Q: What is the target, and where does the binder sit?

A: It is an AMP-binding protein from Ruminococcus, possibly just one domain. The site comprises a helix face, an exposed strand edge and the residues following that strand.

Q: The target sequence is MTRHLEYPDCSLYGQIAKTAKAYPDGCALSYYGRRITYRKLMEMIDRCGEALSSLHIQKGDSVAVILPNMPQTVIVFYALNKLGAVANMIHPLSARGEIEYYLQLSGSKVILALDGIAEKLEGLSADTIIIVFPDSFMPLPLRIAYRIR

The starting 66-residue minibinder is MIRLRKKDGVATGEDDDGNELPALDASSEANNVYLFAYRRANGRRIFKLWIVDPDDDPEPRFVPPR

The two are predicted to dock like this:
Amino acid sequence: MTRHLEYPDCSLYGQIAKTAKAYPDGCALSYYGRRITYRKLMEMIDRCGEALSSLHIQKGDSVAVILPNMPQTVIVFYALNKLGAVANMIHPLSARGEIEYYLQLSGSKVILALDGIAEKLEGLSADTIIIVFPDSFMPLPLRIAYRIR
Amino acid sequence: MIRLRKKDGVATGEDDDGNELPALDASSEANNVYLFAYRRANGRRIFKLWIVDPDDDPEPRFVPPR
């Protein structure tokens, strides 16, 4: 009996892109009841990859991703995968010392994080910080509450 | 804070004082991802990334500071 690998030449980006080609109007994500289709998701991923590439994030680079579970996190993850960069996912509630340890261990010089943890990031070894706004996919009442806070 | 708007088909940011901040990576048409150079400090570069639903208005009116 022979075992074979089904995707030796497929990245995670490549896999979702195949799914999106087959089911462009299918639901790819649900967030607070809002459904995001594969068509929309792929457009956002591809544009995000262009934006990150403009900062010279390239294949083999390590990037720390310190974001909660939200559509922007999925988009950033697949955009980094498309570029061949390594996304080092760090829990946003991690202590500052743990974040510095993970940055040193991974060699990450770029951090993607929410504005609300900017103080926690001061003095860390990263030389590029990308602040991600979390509000665009929130329902209107929650979006307003976030903006007031 | 940066407010996002489109002007003549080009996305721009606007700070709290009304100064125009051009997007670093504004592609040609209906962009849904915007990247702005925010500041530099102590050898560090700080950028702001805004990802919006392509079907929503890309011009947010106000983002209060946290």

How are its variants judged?

A: Each round is compared with the best design so far. All structures and binding outcomes here are predictions, with no measurements behind them.

Q: What is the predicted outcome of changing the binder's leucine 35 to phenylalanine and phenylalanine 47 to methionine?

A: A large reduction. Both are strand positions: Leu35 rests on target Ala51 and Leu55, and Phe47 on target Leu55 and Thr128. The variant has no reliable pose, and neither substitution can be blamed alone.

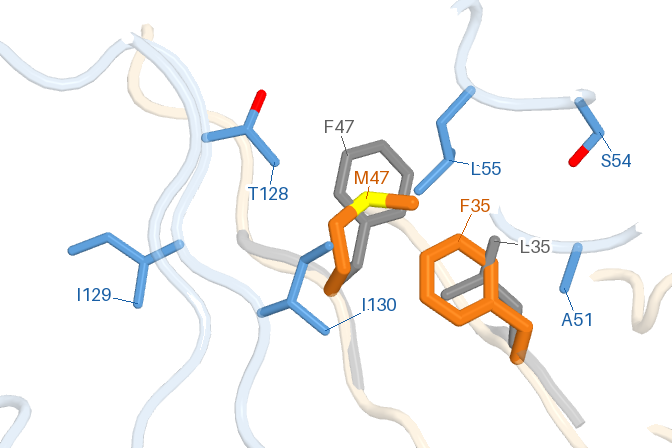
Leucine 35 to phenylalanine and phenylalanine 47 to methionine near target Ala51, Leu55 and Thr128, with old side chains gray, new ones orange and target residues blue. These views use one predicted model apiece and draw its polar contacts as dashes; the text counts only contacts that most of the models share.

Q: Is the arginine 61 to proline variant predicted to bind worse?

A: No, they're comparable. Neither residue makes lasting contact with the target from this strand position, which may explain the tolerance.

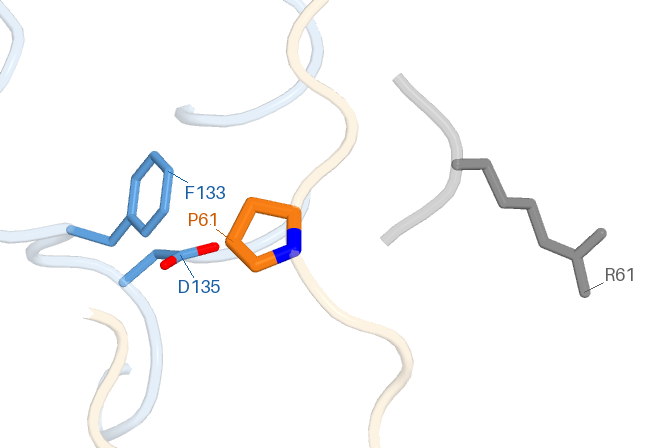
Arginine 61 to proline near target Phe133 and Asp135, with the old binder overlaid on the new pose.

Q: Would leucine 35 to tyrosine hurt the binder's grip?

A: Yes, it is expected to weaken binding. Leucine's fit against target Ala51 and Leu55 gives way to an uncertain pose. A bulky ring with a polar tip may suit this hydrophobic patch poorly.

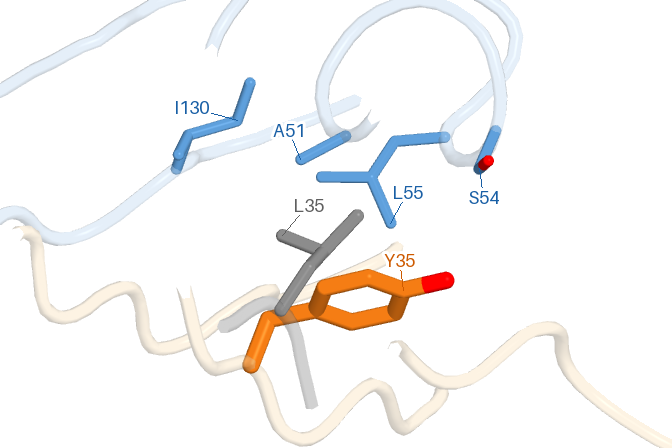
Leucine 35 to tyrosine beside target Ala51 and Leu55.

Q: What is the modelled outcome of tryptophan 50 to phenylalanine?

A: No meaningful shift. Either ring lies against target Phe133 from the binder's pairing strand. Tryptophan's hydrogen bond to target Ser136 disappears, as does binder Leu49's backbone bond to Phe133, so ring contact seems to suffice. Trp50 stays.

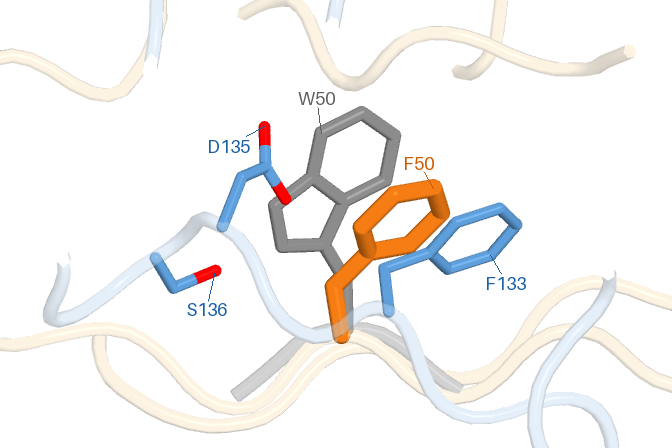
Tryptophan 50 to phenylalanine beside target Phe133 and Ser136.

Q: Does arginine 45 to leucine make predicted binding worse?

A: No, it's about level. Arg45 pairs its backbone with target Asp127 and Ile129 and hydrogen-bonds to Thr128, whereas leucine keeps no stable contact. This end of the pairing strand appears dispensable.

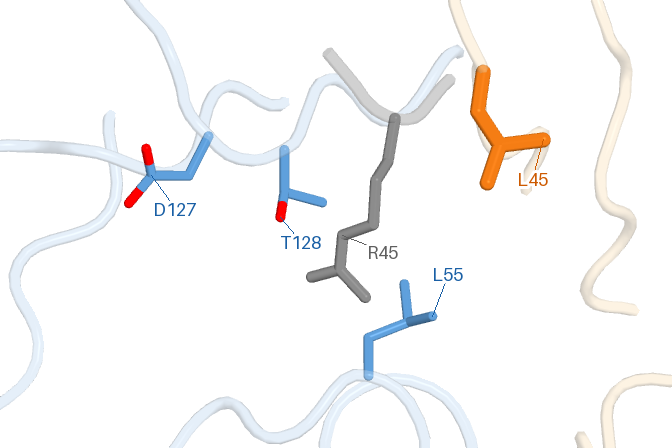
Arginine 45 to leucine near target Asp127 and Thr128.

Q: Would aspartate 55 to glycine loosen the hold?

A: Yes, modelled binding weakens. This loop aspartate forms a salt bridge with target Lys40, and with glycine the pose becomes doubtful. Glycine removes the charge but also adds flexibility, so either could matter. The starting design still leads.

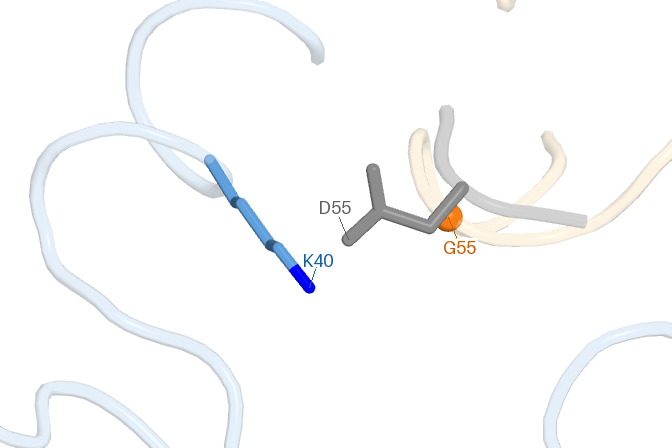
Aspartate 55 to glycine beside target Lys40.

Q: What comes of aspartate 25 to phenylalanine together with phenylalanine 47 to tyrosine?

A: A predicted improvement. On its strand, Asp25 touches target Ala51 and Ser54 and hydrogen-bonds to Ala51's backbone; Phe25 instead lies over Glu50 and Ala51. Tyr47 keeps the backbone pairing with target Ile129 and Ile131, still meets Leu55 and Thr128, and adds Ile130. Broader surface burial may help, though the credit cannot be divided. Both substitutions carry forward.

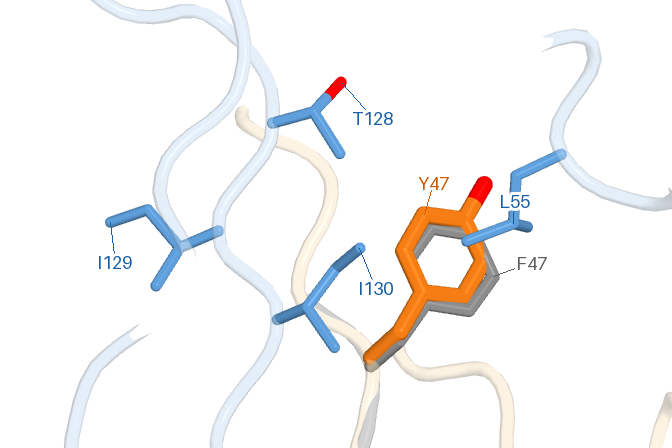
Phenylalanine 47 to tyrosine beside target Leu55, Thr128 and Ile130.

Q: Is phenylalanine 62 to isoleucine worse than this new best design so far?

A: No, they're predicted to be comparable. The strand residue Phe62 leans on target Arg147, and isoleucine has no consistent partner. Binder Ile46 gains contact with target Ile131, perhaps compensating. Phe62 remains.

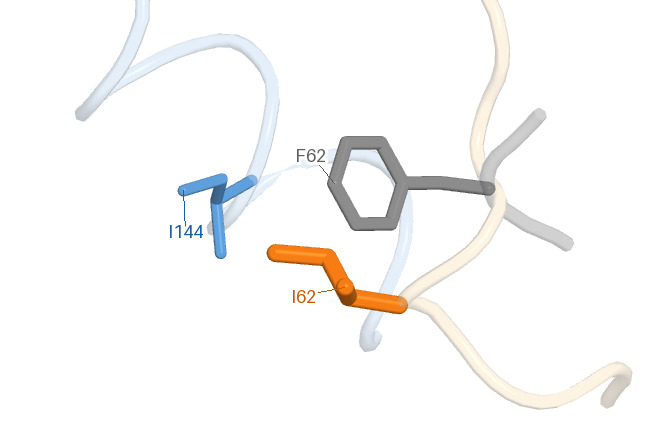
Phenylalanine 62 to isoleucine near target Ile144, with the old binder overlaid on the new pose.

Q: Would phenylalanine 25 to leucine hurt the grip?

A: Yes, predicted binding weakens sharply. Leucine loses the ring's contact with target Glu50 and Ala51, and binder Asn32, Val52 and Asp53 lose contacts too. Being hydrophobic is apparently not enough; leucine may lack the breadth to cover this helix surface.

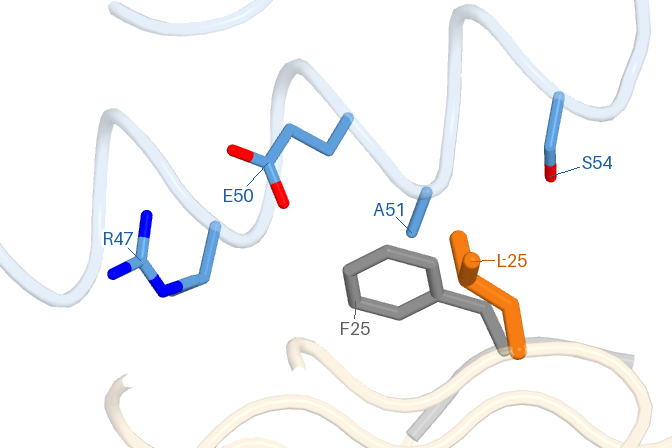
Phenylalanine 25 to leucine near target Glu50 and Ala51.

Q: What is the computed outcome of leucine 49 to tryptophan?

A: A large reduction. Leu49 nestles against target Ile130 while its backbone pairs with Ile131 and Phe133. Tryptophan yields no dependable pose, probably because its double ring crowds the space and disturbs the pairing.

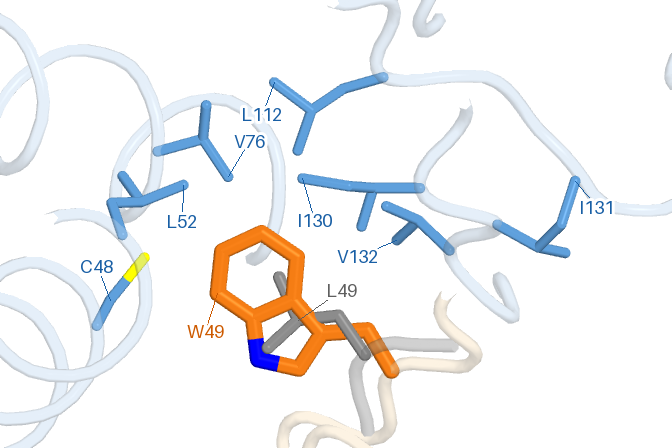
Leucine 49 to tryptophan among target Cys48, Leu52, Ile130 and Val132.

Q: Is the lysine 48 to leucine variant worse?

A: No, it's predicted to be better, and it is kept. Both side chains reach from the pairing strand to target Ile131 and Phe133, but leucine plausibly suits these nonpolar partners better than a charged residue. Binder Phe62 also gains contact with Phe133, although Leu49 loses its backbone bond there.

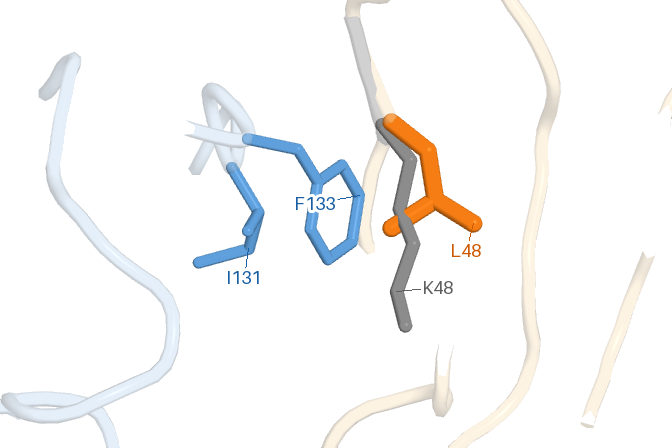
Lysine 48 to leucine against target Ile131 and Phe133.

Q: Would valine 33 to phenylalanine weaken the hold?

A: Yes, in the prediction. From its strand, Val33 touches target Arg47 and Cys48, and phenylalanine adds Met44 and Ile75. However, binder Ala30 and Asn32 lose contact with Arg47, and Asn32 with Met44. The ring may wedge its neighbours off the helix.

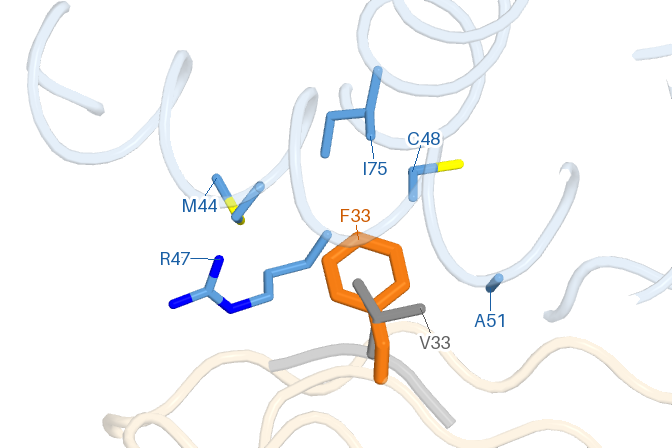
Valine 33 to phenylalanine among target Met44, Arg47, Cys48 and Ile75.

Q: What is the expected outcome of aspartate 53 to glutamine?

A: Little change. Glutamine keeps this loop position's contact with target Phe137 but gives up salt bridges to Arg34 and Lys40. Binder Asp55's bridge to Lys40 goes too, which suggests that the earlier glycine result involves more than lost charge. Asp53 stays.

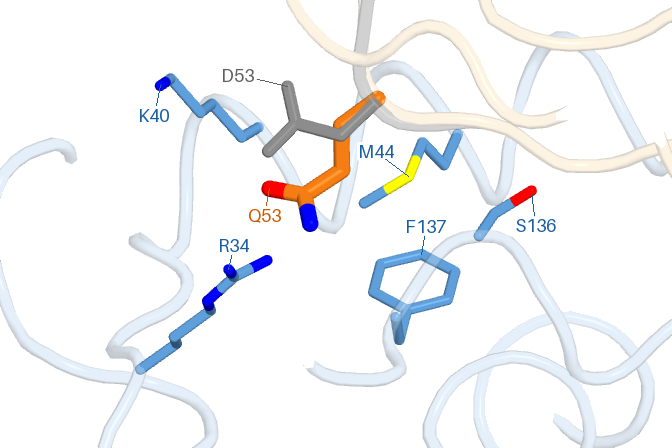
Aspartate 53 to glutamine near target Arg34, Lys40 and Phe137.

Q: Does phenylalanine 25 to glutamine bind worse?

A: Yes, far worse by prediction. Glutamine still touches target Glu50 and Ala51, and although binder Ser27 loses target Arg47, other contacts appear. The contacts alone don't explain the drop. Since leucine also fares badly, the broad, flat ring may be what counts.

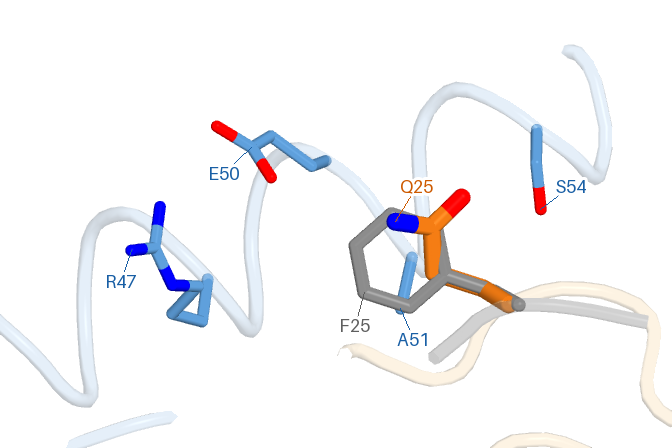
Phenylalanine 25 to glutamine beside target Glu50 and Ala51.

Q: Would proline 58 to serine hurt the grip?

A: No, it is expected to improve it, so serine is adopted. Proline makes no persistent contact from this strand, while serine meets target Asp135 and Arg143. Binder Asp56 trades a salt bridge with target Arg34 for contact with Ser136. A less constrained backbone may let this stretch settle.

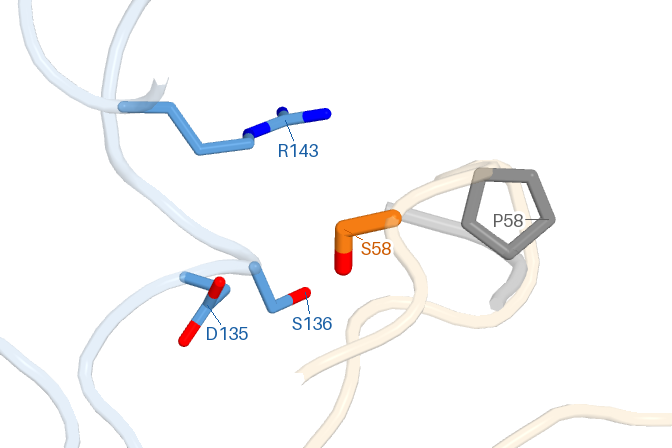
Proline 58 to serine near target Asp135 and Arg143, with the old binder overlaid on the new pose.

Q: What is the predicted outcome of alanine 26 to serine?

A: No meaningful shift. Although next to binder Phe25 on the strand, neither residue engages the target, so the hydroxyl has no evident job. Alanine remains.

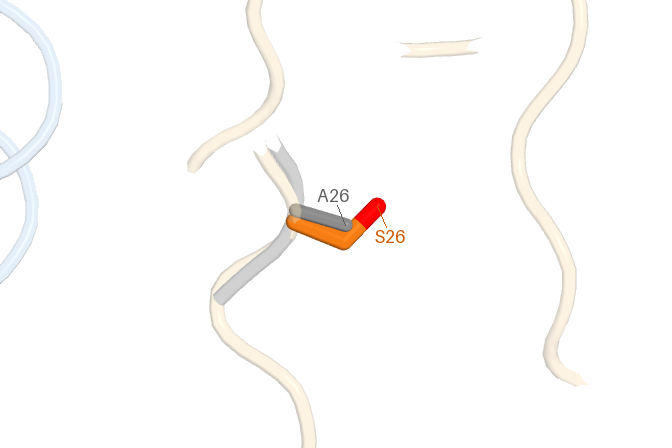
Alanine 26 to serine, with no target residue close enough to draw.

Q: Is the proline 60 to valine variant worse?

A: No, modelled binding is better, and it is kept. Both residues touch target Phe133 and Asp135. Elsewhere, binder Phe25 gains target Arg47 and binder Leu35 gains Ala51, while binder Arg44 and Arg45 lose hydrogen bonds. With local contacts unchanged, the cause is uncertain, but valine generally suits a strand better than proline.

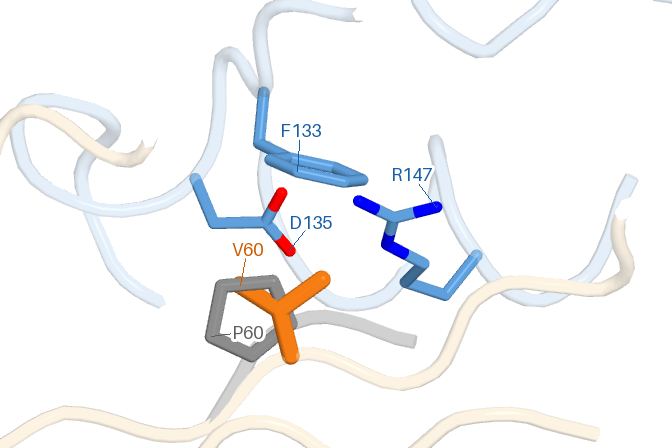
Proline 60 to valine beside target Phe133 and Asp135.

Q: Which design is best overall?

A: The one carrying Phe25, Tyr47, Leu48, Ser58 and Val60. It is predicted to bind far better than the start, with a confidently modelled interface, though Ser58 no longer shows a regular target contact. Its sequence is MIRLRKKDGVATGEDDDGNELPALFASSEANNVYLFAYRRANGRRIYLLWIVDPDDDSEVRFVPPR

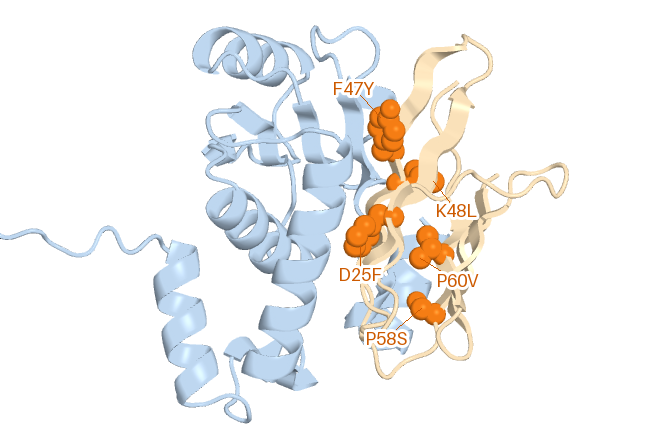
The final complex, with the target pale blue, the binder pale orange and side chains that differ from the start as orange spheres.

Q: So what does this target want from a binder?

A: The predictions favor a strand paired with target Ile129 and Ile131 and lined with hydrophobic side chains. On the binder, that means an aromatic at 47 against target Leu55, leucine rather than lysine at 48 over target Ile131 and Phe133, leucine at 49 against target Ile130, and either tested ring at 50.

Against the target's helix, they favor phenylalanine at binder position 25, with compact Val33 and Leu35 nearby. Serine at 58 and valine at 60 are preferred to proline. The binder's acidic loop complements target Arg34 and Lys40, though some of its salt bridges seem expendable, and binder positions 26, 45, 61 and 62 tolerate the substitutions tried.

The predictions argue against bulky rings at binder positions 33, 35 and 49, leucine or glutamine in place of Phe25, and glycine at 55.